# Designing a minibinder for the U3 small nucleolar ribonucleoprotein protein IMP3

A tyrosine stands out on one helix of the eukaryotic protein IMP3, offering a binder both a ring to lean on and a hydroxyl for hydrogen bonding. Around it, nonpolar and charged side chains share the surface. All structures and binding effects described here are computed, and none has been tested by experiment.

Target sequence: MVRKLKHHEQKLLKKVDFFDWKQDQGHRDTQVMKTYHIQNREDYHKYNKICGDIRRIAHKLSLLPPTDPYRSKHEQLLLEKLYSMGILATKSKISDLENKVTVSAICRRRLPVLMHRLKMAQSIPDAVKFIEQGHVRVGPNLITDPAYLVNRNMEDYVTWTDSSKIKRTVLKYRNQIDDFELS

Starting binder: MDDDDDDDDDDDEEDEMRETRREVDFELFRLLYMLSKFTGDDDEELEELEEELLKAYEEAAKELQ

The two are predicted to dock like this:
């Protein structure tokens, strides 16, 4: 027993170690997914990978001389892209990315989270339902994917599609129309 | 320019900087491509951007060889 484990015993030990590791990771991503009502764990992992990629790019740029025009151009391009997407709420410096670029910052750009912040829906789950039902436009486009990320320029153009007509028809058949629902 | 014909300054630092720039070009393109897909950008425009950036990267890589 001392130093020679059989194959199935080694697999069991690895399985236990992996389970303990995975349960610790699940605490962080589960909390974020609950807060923002994220249905797909793959989206959390995509956002986390993007945050890591941004940090790696910023680090590689920092290896170049501060006077290098290439470094300045690409740092600014990165910062401007993140600002235009709304991941950076304010104009920022490359050194700020470590603290300001988080999975939560990306999650706050998801359409249902934005709709809740804009008071278009009373809860994020309600906003997800409205989006999937095809009631929501971003600019001219009907968006049915709750994972859609709204950039800063489009925040003011999140609207209902014929929402009064469609919403009124649905409410008429399912629920009694009242004053709050007609407004 | 007082030292316009002095070529004694090439060292491994320039090669490392060229490699770092090449890595940033590729990684930044991939990042921007993925971010654009999240906002529902037109796939045709993204394909054109991809081709242009890959061509520019390949040209830069040739010059360093």

The 65-residue binder lays its first helix along the target and continues through a loop into a second helix. Each variant is made from the baseline, the best design so far, and compared with it. Residue names such as Y70 refer to the target unless marked as the binder's.

## From Y70 to L149

If you make R to K at position 21 and F to Q at position 38, predicted binding goes up. The lysine does what the arginine did, lying against L64 and Y70 and forming a salt bridge with D68. At the far end of the first helix, glutamine gives up contact with Y47 and I50, hydrogen bonds to K46 and keeps the backbone bond to L149. The new polar contact may help, though neither substitution is tested alone here. This variant becomes the baseline.

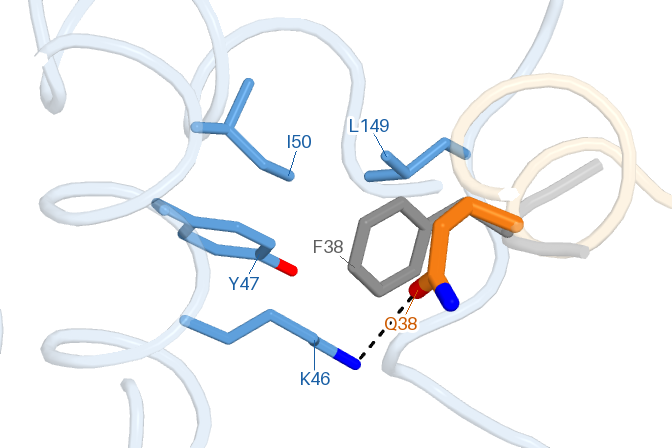
F to Q at position 38 near K46, Y47, I50 and L149, with the old side chain gray, the new one orange and target residues blue. These views use one predicted model apiece and draw its polar contacts as dashes; the text goes by what most predictions agree on, which may be fewer bonds.

After V to M at position 24, D to Q at position 25 and S to N at position 36, predicted binding is tentatively reduced. Methionine trades K60 for L64, and asparagine preserves the serine's hydrogen bond to K81. The clearest loss is at 25, where aspartate hydrogen bonded to Y70 and H74 and the longer, neutral glutamine only grazes them.

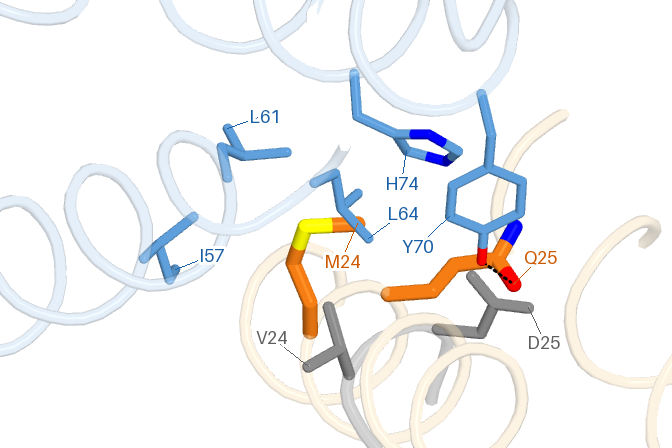
V to M at position 24 and D to Q at position 25, near L61, L64, Y70 and H74.

## The surface around I57

In the event of E to L at position 27 and K to V at position 37, modeled affinity will probably increase. Glutamate formed salt bridges with R56 and K60, whereas leucine rests against R56 and I57. Exposed salt bridges compete with water, so covering nonpolar surface may be worth more here. Valine reaches L5 where lysine had no stable partner, and binder F26 and R30 engage V16. Both substitutions carry forward.

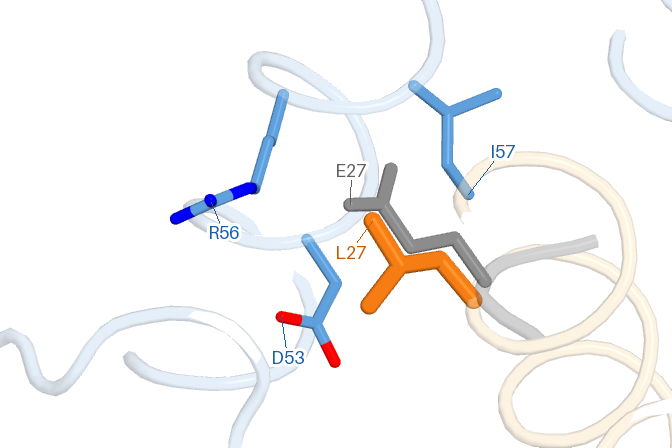
E to L at position 27, beside D53, R56 and I57.

With L to Q at position 28 and G to I at position 40, the modeled complex seems more loosely bound. Leucine sat among I57, H74, L77 and L78, a largely nonpolar patch that the polar glutamine hardly engages. That is the likelier cause, since isoleucine in the binder's loop only brushes Y148, as glycine did.

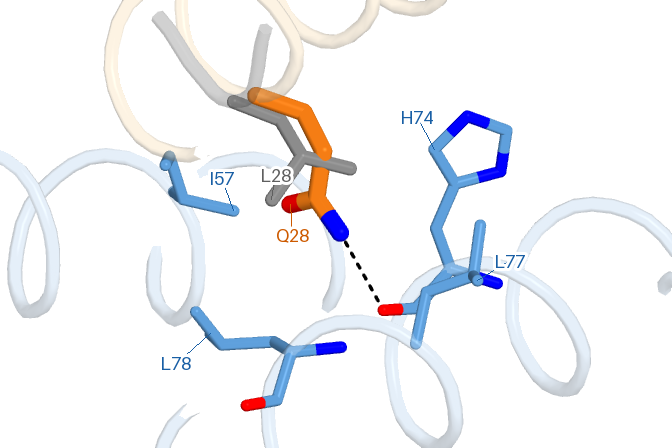
L to Q at position 28, facing I57, H74, L77 and L78.

Applying E to Q at position 23 and L to K at position 53 yields what is predicted to be a looser binder. Glutamine hydrogen bonds to K60 but loses the glutamate's salt bridges to R56 and K60 and its contact with W21. On the second helix, lysine abandons the leucine's nonpolar partners, L12 and V16, and bonds to H74 as the binder shifts. Either loss could matter.

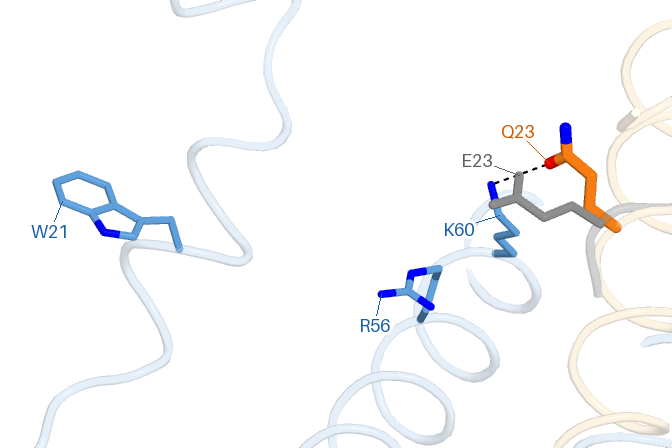
E to Q at position 23, near W21, R56 and K60.

## The N-terminal region and neighboring helix

For R to A at position 22, F to R at position 26, Y to I at position 33 and L to E at position 64, the computed verdict is worsened binding. The binder's phenylalanine covered V16 and F19, its tyrosine L12 and L13, and its leucine F19, while the arginine only skimmed W21. None of the replacements holds a steady contact, suggesting that this flank favors large nonpolar partners.

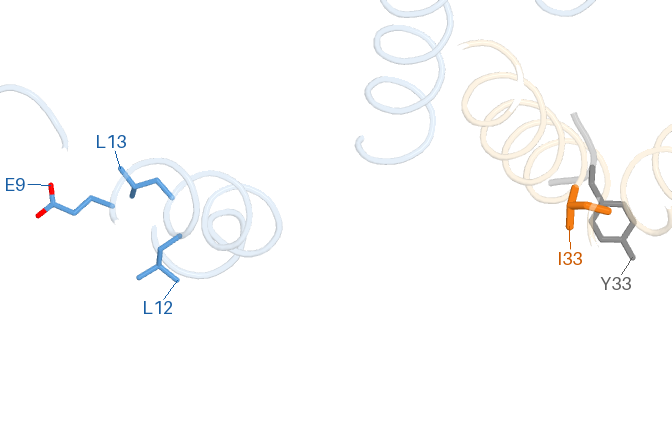
Y to I at position 33, near E9, L12 and L13.

If you make L to Y at position 27, Q to G at position 38 and A to V at position 61, predicted binding goes down sharply. Tyrosine still meets R56 and I57, but glycine lets go of most contact with L149, and valine loses the alanine's faint touch on F19. The binder shifts, and its D25 loses contact with Y70 and H74. A bulky ring at 27 or a helix-loosening glycine at 38 could be responsible.

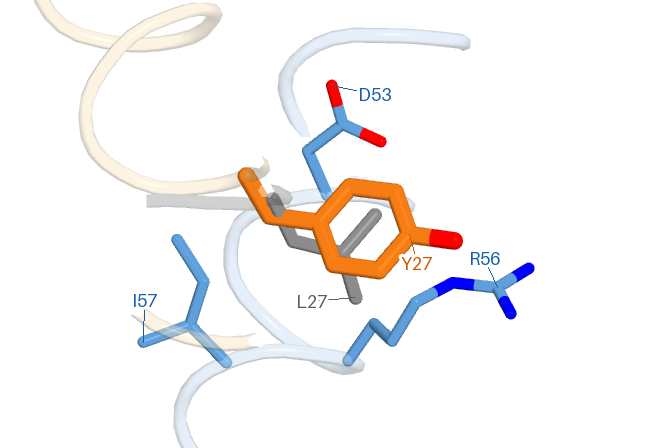
L to Y at position 27, beside D53, R56 and I57.

After L to T at position 31 and L to F at position 54, predicted binding is tentatively unchanged. The leucine at 31 spanned I50, I54 and I57, of which threonine keeps only I54. Phenylalanine loses the other leucine's contact with L12. New contacts elsewhere, including binder M34 with K46 and binder T39 with M85, may compensate. The baseline stays as it is.

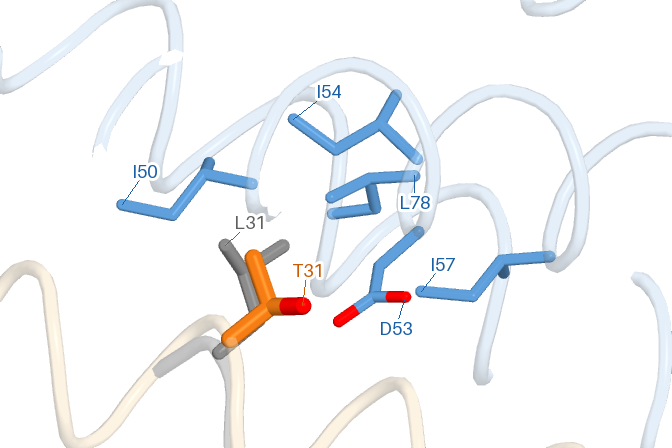
L to T at position 31, among I50, D53, I54, I57 and L78.

In the event of Y to F at position 33 and G to W at position 40, modeled affinity will probably decrease. Phenylalanine keeps L13 but exchanges L12 for L5 and E9. Tryptophan spreads over V2, N141, I143 and Y148, far beyond the glycine's reach. These added contacts do not explain the decline, though binder L35 leaves I50, and the loop may need glycine's flexibility.

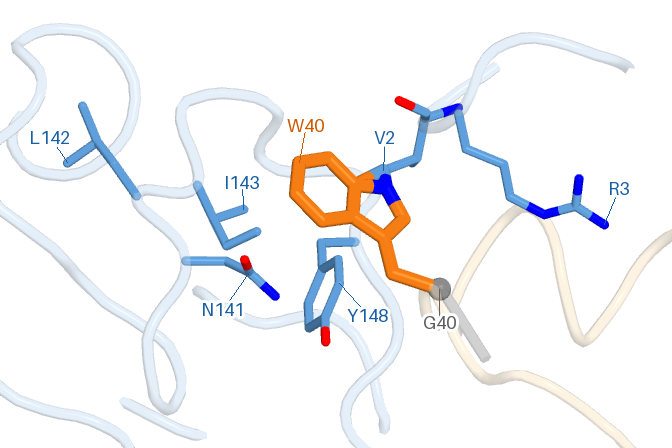
G to W at position 40, near V2, N141, I143 and Y148.

## From P65 to D53

With E to R at position 13, M to I at position 17, L to Y at position 28 and L to V at position 31, the modeled complex seems more tightly bound. Arginine just reaches P65, and isoleucine takes over the methionine's place on L64 and P65. Tyrosine keeps only L77 of the leucine's patch, and valine touches D53 and I54, leaving I50 and I57. The benefit may be indirect, as binder R30 gains a hydrogen bond to the D17 backbone and contact with F18. All four substitutions enter the baseline, with no way to apportion credit.

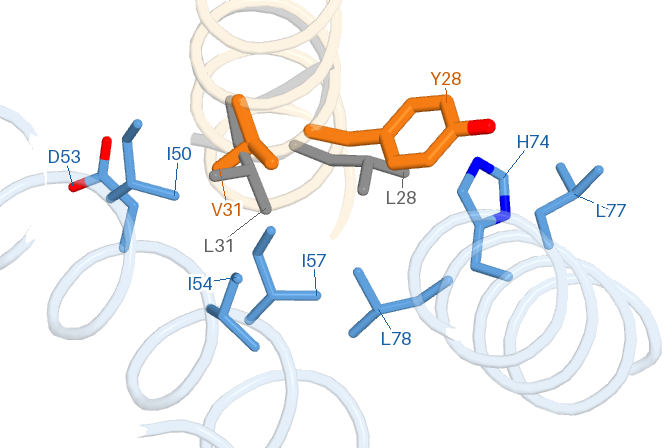
L to V at position 31 and L to Y at position 28, near D53, I54, I57 and L77.

Applying I to M at position 17, V to G at position 24 and F to W at position 26 yields a much looser binder in the model. Methionine retains L64 and P65. Valine, however, filled the space between K60, L61, Y70 and H74, which glycine cannot do without a side chain. Tryptophan loses the phenylalanine's contact with V16, and the binder shifts.

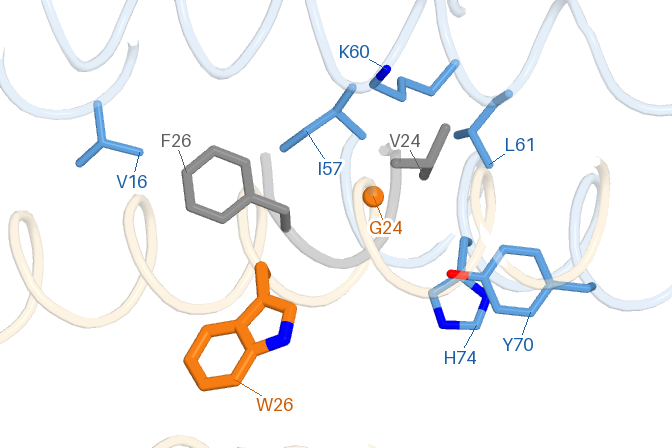
V to G at position 24 and F to W at position 26, near V16, K60, L61, Y70 and H74.

For I to W at position 17, R to K at position 30, G to F at position 40 and Y to Q at position 57, the computed verdict is greatly worsened binding. Tryptophan stays on L64 and P65, and phenylalanine merely grazes K81. Lysine preserves the salt bridge to D53, but loses F18 and the hydrogen bonds that arginine's branched tip made to the V16 and D17 backbone. Glutamine drops the tyrosine's hold on K15 and V16. Together, these losses probably release the target's K15 to F18 loop.

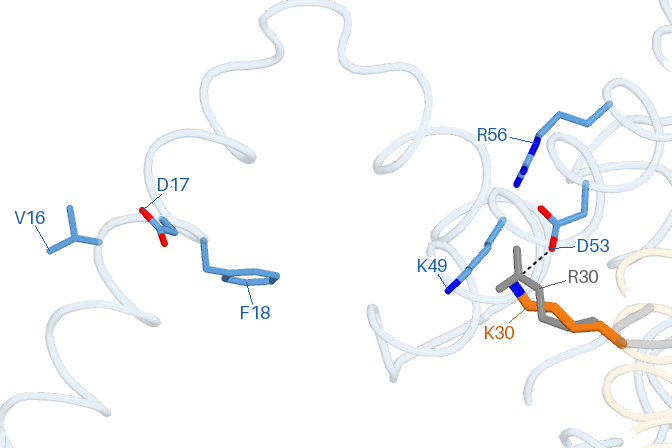
R to K at position 30, near V16, D17, F18 and D53.

If you make V to K at position 31 and Y to M at position 33, predicted binding goes down steeply. Valine sat against D53 and I54, and tyrosine against L12 and L13. The variant has no reliably modeled binding position, so its contacts cannot be read. Placing a long, charged side chain against I54 is a plausible cause.

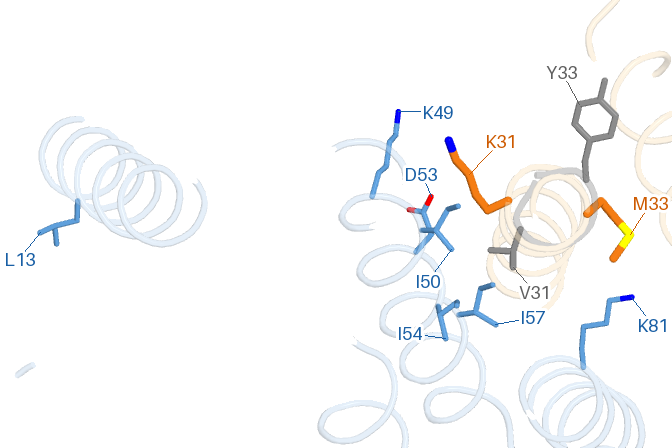
V to K at position 31 and Y to M at position 33, near L13, I50, D53 and I54.

After K to R at position 21 and L to V at position 54, predicted binding is tentatively unchanged. Arginine reproduces the lysine's contacts with L64, D68 and Y70, while the shorter valine draws back from K15. Either positive side chain appears to serve at 21, which hints that the first variant owed its gain to position 38. The baseline keeps its lysine and leucine.

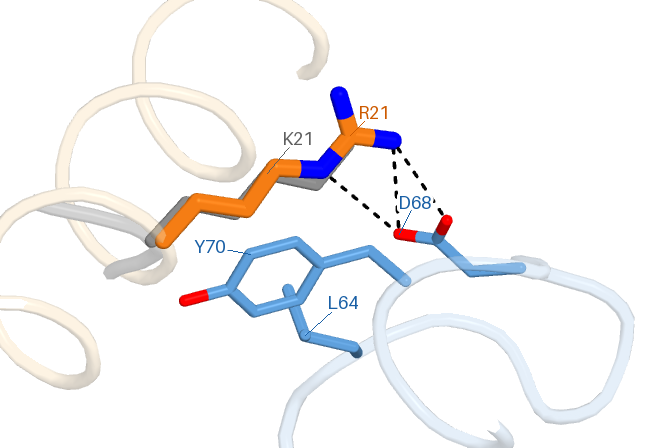
K to R at position 21, beside L64, D68 and Y70.

## From V16 across to M85

In the event of F to H at position 26 and L to V at position 27, modeled affinity will probably decrease a great deal. The more polar histidine loses V16, and valine keeps D53, R56 and I57 but falls short of K60. The binder shifts, and its R30 loses the bond to the V16 backbone, so the damage seems to spread beyond the substituted positions.

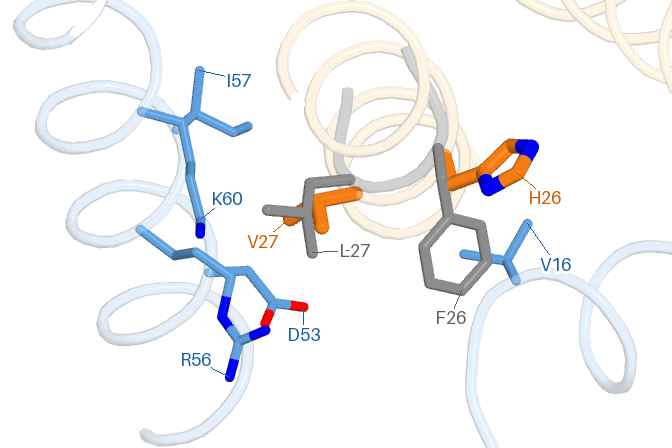
L to V at position 27 and F to H at position 26, near V16, D53, R56, I57 and K60.

With L to F at position 27, Y to F at position 28 and V to T at position 37, the modeled complex seems far more loosely bound. The ring at 27 loses K60, the ring at 28 adds I57, H74 and L78, and threonine loses the valine's contact with R3. The binder shifts, and its R30 forfeits the backbone bonds to V16 and D17. As with tyrosine earlier, an aromatic ring at 27 may be too bulky.

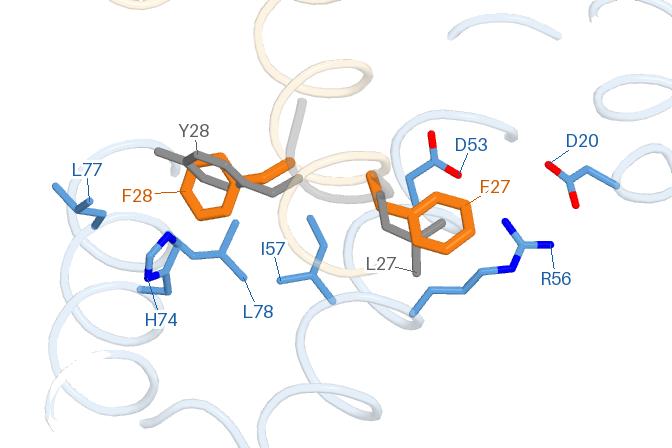
L to F at position 27 and Y to F at position 28, near R56, I57, H74, L77 and L78.

Applying L to F at position 35, Q to L at position 38 and A to L at position 60 yields what is predicted to be a tighter binder. Phenylalanine keeps the leucine's contacts with I50, K81 and M85 and extends to I54, L82 and I87, apparently filling a nonpolar pocket. Leucine at 38 adds Y47 while retaining the backbone bond to L149. Position 60 has no stable target contact before or after. This variant becomes the baseline.

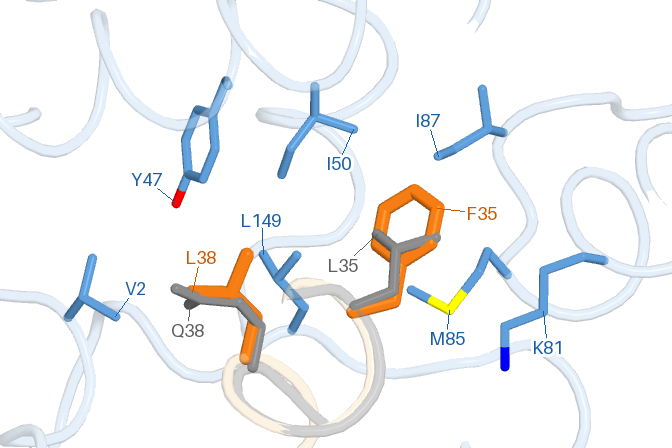
L to F at position 35 and Q to L at position 38, near Y47, I50, K81, M85, I87 and L149.

For F to D at position 26, Y to A at position 33, F to I at position 35 and E to L at position 50, the computed verdict is greatly worsened binding. Aspartate still touches V16, though its charge is a poor match, and leucine meets L12 as glutamate did. Alanine loses L12, and isoleucine retains only K81 and M85 of the pocket. Binder L38 also loses its backbone bond to L149. Removing so much aromatic surface probably explains the drop.

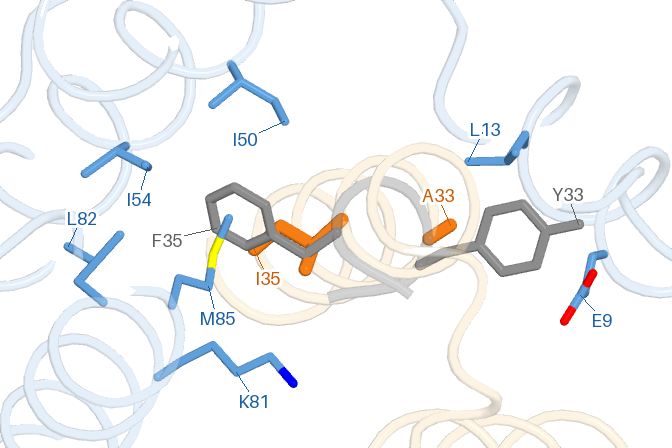
F to I at position 35 and Y to A at position 33, near L13, I50, I54, K81, L82 and M85.

## What the target favors

The best design is the baseline that introduces F35, L38 and L60 into the binder, and it is predicted to bind far better than the starting sequence.

Final binder: MDDDDDDDDDDDREDEIRETKREVDFLYFRVLYMFSVLTGDDDEELEELEEELLKAYEELAKELQ

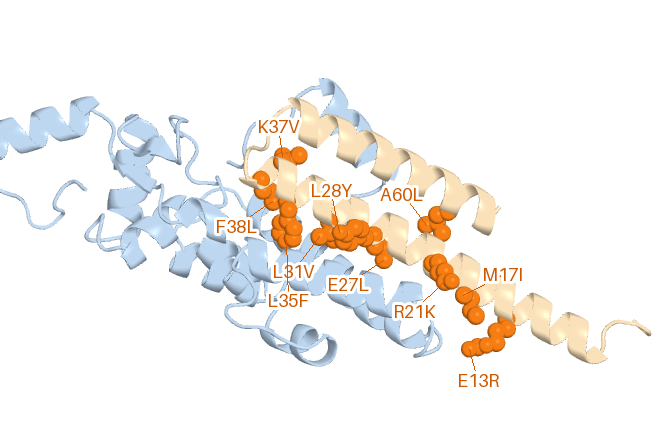
The final complex, with the target pale blue, the binder pale orange and side chains that differ from the start shown as orange spheres.

Because substitutions come in groups, preferences at single positions are inferences. Along the binder's first helix, the predictions favor valine at 24 beside L61 and Y70, leucine at 27 over I57, tyrosine or leucine at 28 against L77, and a compact, uncharged residue at 31. Phenylalanine suits the pocket at 35, with leucine at 38 beside Y47 and L149. Binder F26, Y33, L53 and Y57 cover the flank from L12 to V16.

The favored polar partners are lysine or arginine at 21 for D68, glutamate at 23 for K60, aspartate at 25 for Y70, and arginine at 30 for D53 and the V16 and D17 backbone.

The predictions argue against glycine at 24 or 38, aromatic rings at 27, glutamine at 28, lysine at 31 or 53, and large side chains at loop position 40. They also favor leaving the binder's F26 and Y33 in place, since every variant that replaces either is predicted to bind less well.